# Fitting a minibinder to an orphan protein from Enterobacteriaceae

The starting design is a 64-residue minibinder that lies across several strands and a loop of its target, an orphan protein from Enterobacteriaceae (possibly one domain of it).

Target sequence: MFIVTALMITAPAVAKTPTNNLWDFIVYIKAATRHLTIDTVAQFPLSLTLDNQNEYVNFYQSNAVLLDDGSQIDDIDVRLRRIPKEQSAFISFSLKGQCVTLAQVRQHYSPLKITDTPRGHSVYEVTSYTAMLNDDQDVSFSFAEINPKCLSGVVIDHRE

Starting design: MRVRINKLDNSFDVQFSNGDSITIPFEPGKEPYGAIVTVEGKERFLRIRKFRGFFQAKLVPLKE

Co-folded model of the target and the binder:
């Protein structure tokens, strides 16, 4: 019995699933948010700290994550609705440390739709490209005017 | 900073940590994108992005 238990615990695959590159990170985080609730926050692969709440939403943050490909995942923002039957997980993060191009995004996510555009007020406004996936989640890729060749942010949003 | 939508008034309220608040109107059926706001005596751009169930708001510098 001793060895079987250890083998089943090797499934803290959460710890081993993927800091290798951005794309594996997105796939894993997207899967982990699909059924994420306030009651299961402790099982999320990133350590979530409650930052704020109102009567409808809990807001969480997490420490930066450095991926093996040199990508730095930063500004992690996770939001969960407080009513379980209406659970809708939202996660947003910024990307630094590596220049990921739109061509690289299209290689992994296609087709993309433009869902946000700059209006001329700030160099931090973005063009966002959204992959509307069939599994009740959308992934959005944002490119800021200040550095338009390189991906600046990712959002994973879940339908209510 | 907190953002709350008022569906009846077609606006949303932004409350800043210093106690200031502003109300930003939007047209029904059009997505709000932002506003120029004054916080602590300086103009900023409040960048607003809508997702299916959430608004993301961030104060960012205006263009020069």
């Amino acid at each position: 019995m001793f060895i079987v238990t250890a083998l089943m615990i090797t499934a803290p695959a959460v710890a081993k699933t993927p800091t290798n590159n951005l794309w594996d990170f997105i796939v894993y985080i997207k899967a982990a948010t699909r059924h994420l609730t306030i009651d299961t926050v402790a099982q999320f692969p990133l350590s979530l700290t409650l930052d704020n709440q109102n009567e409808y939403v809990n807001f969480y943050q997490s420490n930066a994550v450095l991926l093996d490909d040199g990508s730095q995942i930063d500004d992690i923002d996770v939001r969960l609705r407080r009513i379980p039957k209406e659970q809708s997980a939202f996660i947003s993060f910024s990307l630094k440390g590596q220049c990921v191009t739109l061509a690289q995004v299209r290689q992994h996510y296609s087709p993309l739709k433009i869902t946000d555009t700059p209006r001329g007020h700030s160099v931090y406004e973005v063009t966002s490209y959204t992959a509307m996936l069939n599994d009740d989640q959308d992934v959005s890729f944002s490119f800021a005017e200040i550095n338009p060749k390189c991906l600046s942010g990712v959002v994973i949003d879940h339908r209510e | 900073m907190r953002v709350r939508i008022n569906k009846l008034d077609n606006s949303f309220d932004v409350q800043f940590s210093n106690g200031d608040s502003i109300t930003i109107p939007f047209e029904p059926g059009k997505e709000p994108y932002g506003a120029i706001v004054t916080v602590e005596g300086k103009e900023r751009f409040l960048r607003i992005r809508k997702f299916r169930g959430f608004f993301q708001a961030k104060l960012v510098p205006l263009k020069e």

On the strands, binder Phe51 and Phe54 both meet target Phe90, while binder Arg49 pairs with target Asp116. Binder Tyr33, Phe45 and the C-terminal tail gather around the target loop running from Arg119 to Glu125. All structures and binding outcomes here are computed, not measured.

Each mutant is made from and compared with the running best, initially the starting design.

## The tail and the central patch

What happens on changing binder lysine 63 to leucine? Computed binding goes down sharply. Lys63, in the tail, lies against target His121, Ser122 and Val123 and shares a backbone hydrogen bond with His121. The mutant cannot be placed reliably on the target, which suggests that a purely hydrophobic side chain suits this largely polar loop poorly.

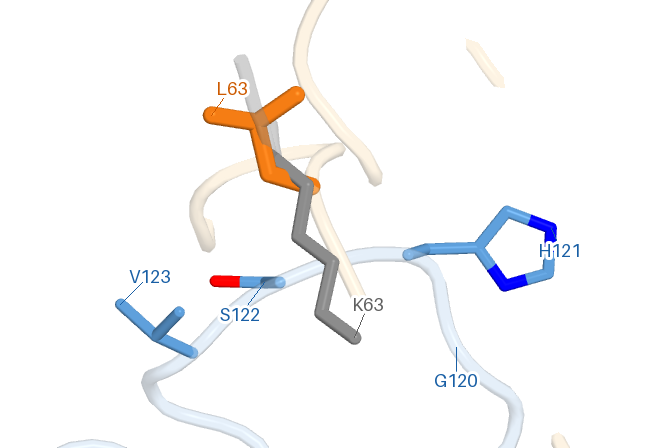
Lysine 63 (gray) to leucine (orange), overlaid on the earlier pose, with target residues Gly120 to Val123 in blue. The close-ups each come from a single predicted structure, whose polar contacts are dashed; the text goes by what most predictions agree on, which may be fewer bonds.

How does phenylalanine 54 to tryptophan fare, in the binder's central loop? This mutant is expected to be a much weaker binder. Phe54 nestles among target Val57, Arg79 and Phe90, whereas tryptophan yields no dependable binding arrangement. Its double ring may be too large for the space.

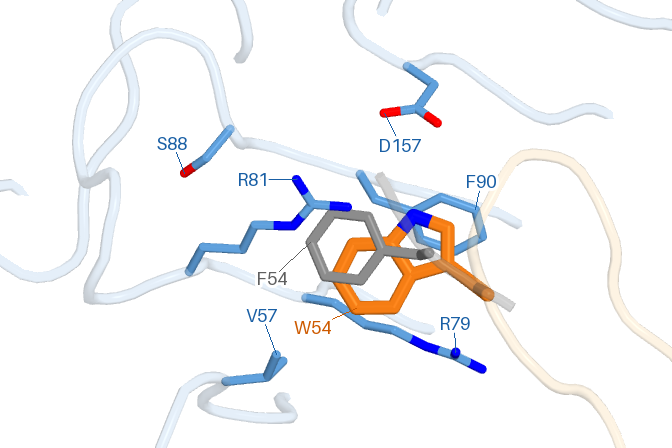
Phenylalanine 54 to tryptophan, with target Val57, Arg79, Arg81 and Phe90.

What about phenylalanine 51 to glutamate, in the same loop? Computed binding goes far down. Phe51 rests on target Phe90 and Val155, and with glutamate the binder's position becomes uncertain. Burying a charge against these hydrophobic residues is probably costly.

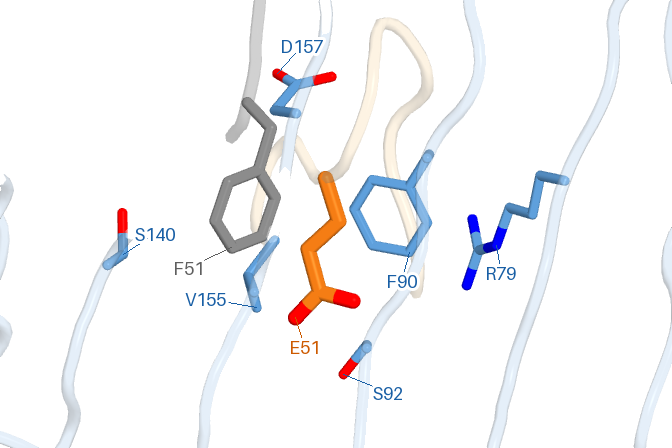
Phenylalanine 51 to glutamate, overlaid on the earlier pose, with target Phe90, Val155 and Asp157.

On the binder's fifth strand, what follows from arginine 49 to histidine? A much weaker binder is expected, with no clear placement. Arg49 forms a salt bridge with target Asp116, touches Val126 and hydrogen bonds to Ser128 and Ser142. Histidine, shorter and mostly neutral, is unlikely to serve all these partners.

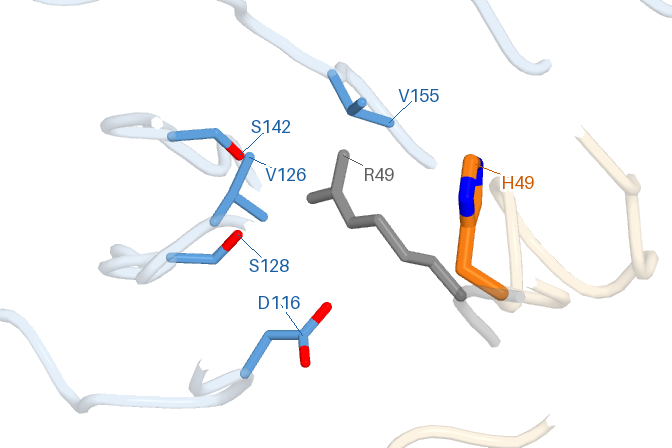
Arginine 49 to histidine, overlaid on the earlier pose, with target Asp116, Ser128 and Ser142.

Back in the tail, what does lysine 63 to glutamate do? Computed binding goes down steeply. Lysine's contacts along target His121 to Val123 give way to an unresolved arrangement. The change reverses the charge near target Glu145, so repulsion is a plausible cause.

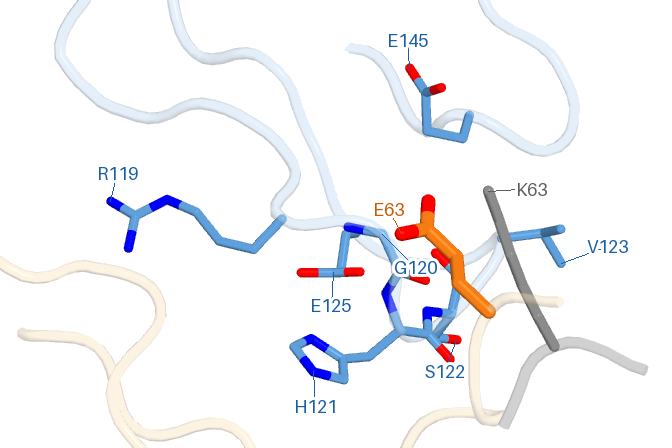
Lysine 63 to glutamate, overlaid on the earlier pose, with target His121, Glu125 and Glu145.

How does the binder respond to phenylalanine 51 to tyrosine? It is expected to be a far weaker binder. Tyrosine retains the ring that meets target Phe90 and Val155, yet no trustworthy complex emerges. The added hydroxyl may lack room or a hydrogen-bonding partner.

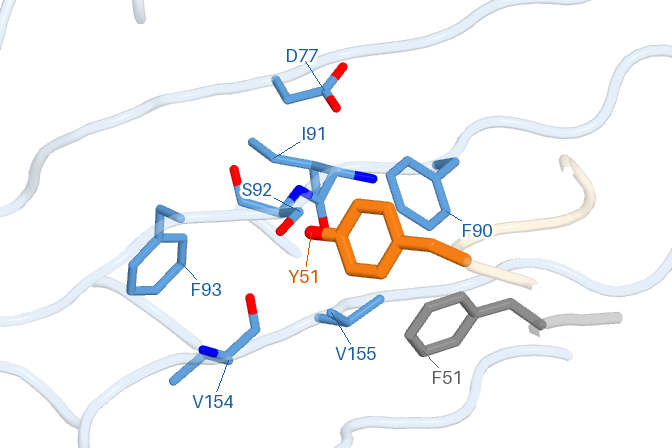
Phenylalanine 51 to tyrosine, overlaid on the earlier pose, with target Phe90, Ser92 and Val155.

What comes of changing binder arginine 49 to isoleucine? Computed binding goes down by a wide margin, and the binding geometry is uncertain. Isoleucine might suit target Val126, but it cannot replace arginine's polar bonds to Asp116 and the serines, which probably matter more.

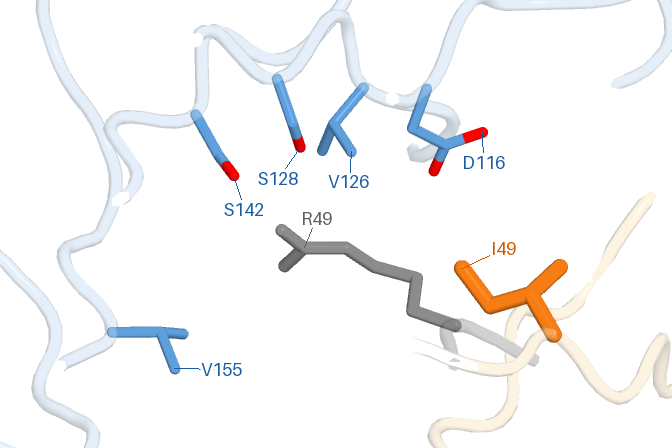
Arginine 49 to isoleucine, with target Asp116, Val126, Ser128 and Ser142.

And binder phenylalanine 54 to tyrosine? The mutant is expected to be a weaker binder, though the loss is smaller than with tryptophan. It too lacks a reliable placement. Both replacements enlarge the side chain and add a polar group, suggesting that target Val57, Arg79 and Phe90 prefer a plain phenyl ring.

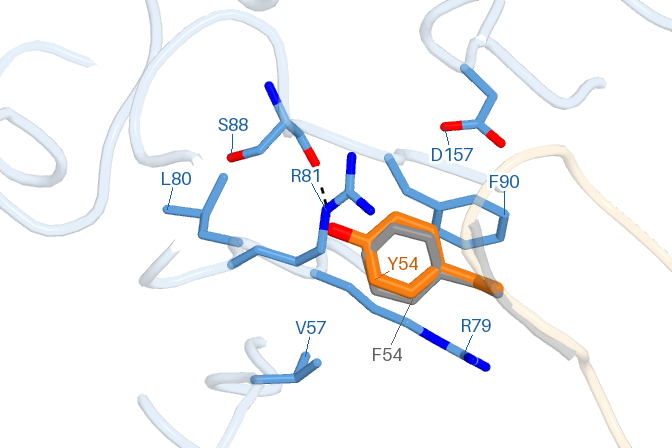
Phenylalanine 54 to tyrosine, with target Val57, Arg79, Ser88 and Phe90.

What is the effect of leucine 62 to histidine, in the binder's tail? Computed binding goes down heavily. Leu62 only grazes target His121, yet the mutant has no convincing position on the target. So slight a contact does not explain the loss.

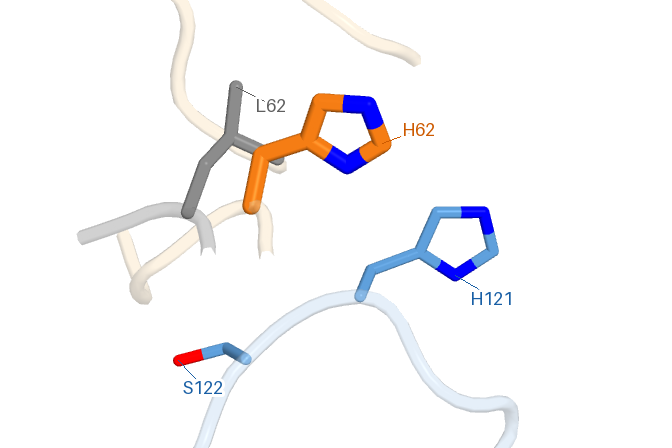
Leucine 62 to histidine, overlaid on the earlier pose, with target His121 and Ser122.

On the binder's sixth strand, how does phenylalanine 55 to tyrosine compare? Computed binding goes down, and the starting design remains the running best. Phe55 hydrogen bonds to target Arg79 through its backbone, as tyrosine also could. The mutant's placement is doubtful, and the contacts offer no reason why.

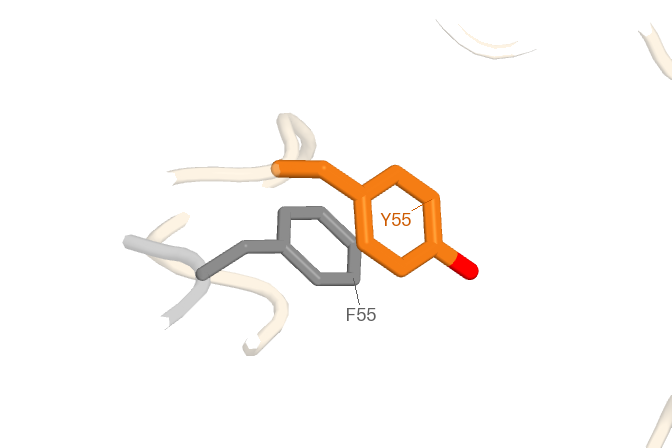
Phenylalanine 55 to tyrosine, with no target residue near enough to draw.

## Around the target's Arg119 loop

What does the binder make of lysine 63 to arginine? Computed binding goes up, and this mutant becomes the running best. Arg63 keeps the backbone bond with target His121, adding a hydrogen bond to the Gly120 backbone and a salt bridge with Glu145. Its longer reach and broad charged tip probably allow both. Elsewhere, binder Arg2 pairs with target Asp51, and binder Phe54 meets target Arg81.

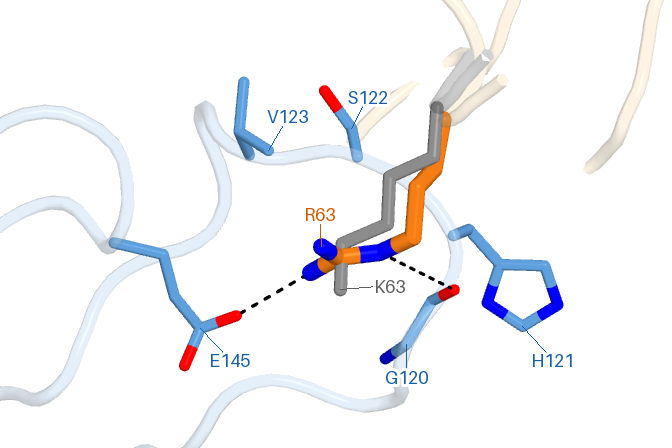
Lysine 63 to arginine, with target Gly120, His121 and Glu145.

In another binder loop, what happens with tyrosine 33 to aspartate? The result is expected to be a much stronger binder, so Asp33 joins Arg63 in the running best. Tyrosine leans on target Arg119 and His121, while aspartate stays against Arg119 and forms a salt bridge with it.

Other contacts shift too. Binder Arg47 leaves target Tyr124 and Glu125 to pair with Asp116, and binder Arg4 and Gln56 pick up target Asn52 and Phe90, respectively. The gain could reflect the new charge, the removal of a bulky ring or this wider adjustment.

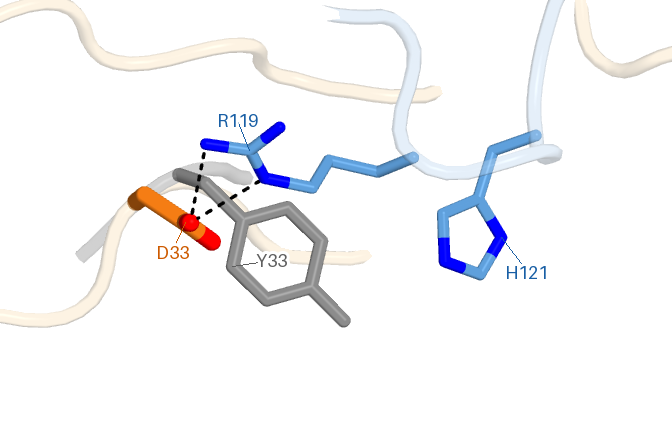
Tyrosine 33 to aspartate, with target Arg119 and His121.

Where does binder arginine 63 to asparagine lead? Computed binding goes down, so arginine stays. Asn63 preserves the backbone bond with target His121 and hydrogen bonds to the Val123 backbone, but loses the Glu145 salt bridge. A new bond from binder Gln15 to target Asn52 does not make up the difference. Together with leucine and glutamate, this points to a preference for positive charge.

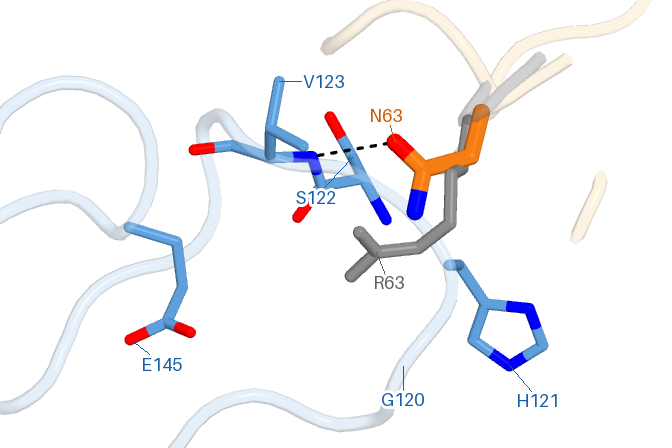
Arginine 63 to asparagine, with target His121, Val123 and Glu145.

What about binder aspartate 33 to proline? Computed binding holds about level, and the running best keeps aspartate. Proline touches target Arg119 without a salt bridge, and binder Arg47 returns from target Asp116 to Tyr124 and Glu125. Neither lost salt bridge therefore seems essential, and the earlier gain may owe more to removing tyrosine.

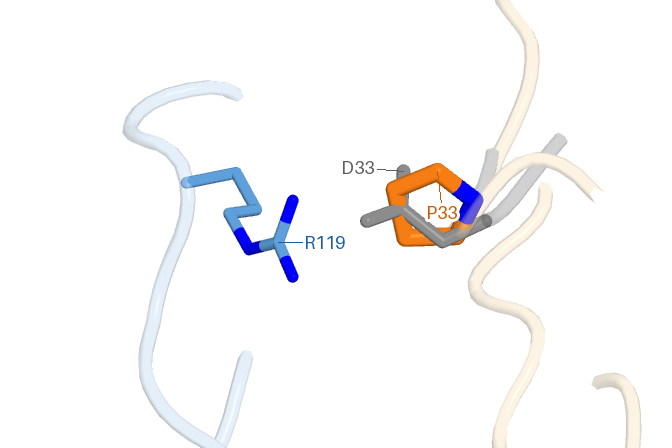
Aspartate 33 to proline, with target Arg119.

## Across the target's strands

On the binder's first strand, how does asparagine 6 to glutamine fare? This mutant is expected to be a stronger binder and becomes the running best. Asn6 hydrogen bonds to target Asn54, whereas Gln6 lies against target Tyr56. The extra methylene probably helps it reach the aromatic ring.

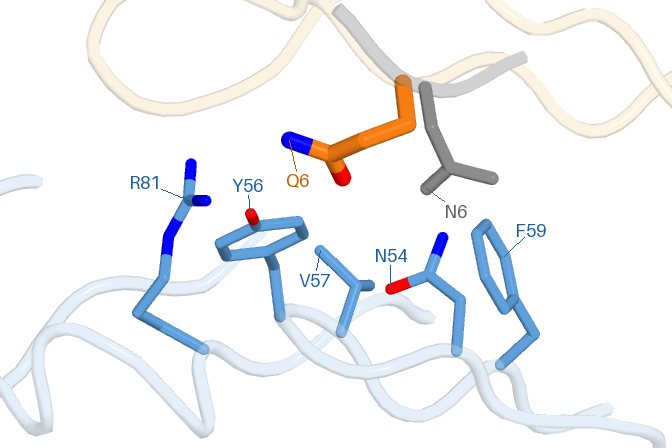
Asparagine 6 to glutamine, with target Asn54, Tyr56 and Phe59.

In the binder's central loop, what follows from arginine 52 to glycine? Computed binding is essentially unchanged, and arginine is retained. Arg52 spreads over target Asp135 to Asp138 and Asp157 to Arg159, with a salt bridge to Asp138. Glycine keeps only the backbone bond to Asp157, and binder Phe54 loses touch with target Ala89. A new salt bridge from binder Lys50 to target Glu160 may compensate, or arginine's many contacts may simply be worth little.

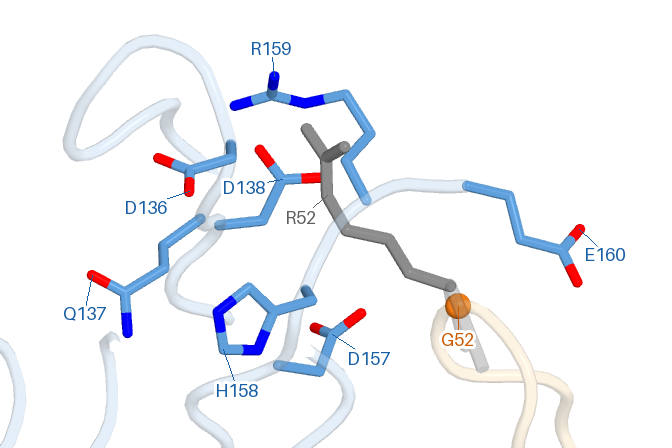
Arginine 52 to glycine, with target Asp138, Asp157, Arg159 and Glu160.

Next door, what does phenylalanine 51 to lysine do? Computed binding goes down sharply, and phenylalanine stays. In the running best, Phe51 covers target Phe90, Val155 and Asp157, while lysine reaches only Phe90. Binder Ile36 and Phe45 also lose contact with target His121 and Arg119, respectively, although binder Arg63 regains a bond to target Gly120. As with glutamate and tyrosine, added polarity seems unwelcome here.

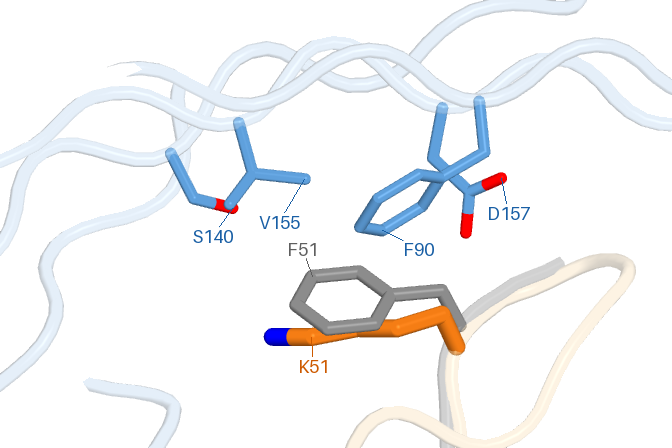
Phenylalanine 51 to lysine, with target Phe90, Ser140, Val155 and Asp157.

## The whole interface

The best design overall combines lysine 63 to arginine, tyrosine 33 to aspartate and asparagine 6 to glutamine. It is expected to be a much stronger binder than the start, and its interface is predicted with confidence.

Final design: MRVRIQKLDNSFDVQFSNGDSITIPFEPGKEPDGAIVTVEGKERFLRIRKFRGFFQAKLVPLRE

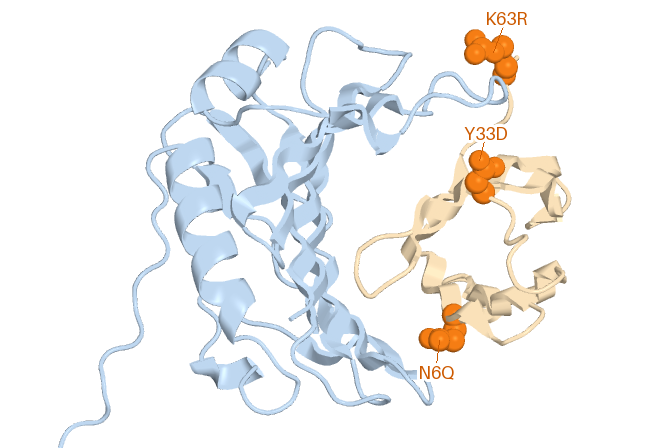
The final complex, with the target pale blue, the binder pale orange and side chains that differ from the start as orange spheres.

The predictions favor a binder anchored by phenylalanines at 51 and 54 around target Phe90, with arginine at 49 reaching target Asp116 and Ser128. Around that center, they favor arginine at 63 for target Glu145, glutamine at 6 for target Tyr56, and a compact residue such as aspartate or proline at 33 beside target Arg119. Binder position 52 tolerates glycine, while Phe55 and Leu62 are best kept, for reasons the contacts leave open.

In the binder, the predictions argue against polar or charged groups at 51, larger aromatics at 54, shorter neutral residues at 49, tyrosine at 33 and loss of the positive charge at 63.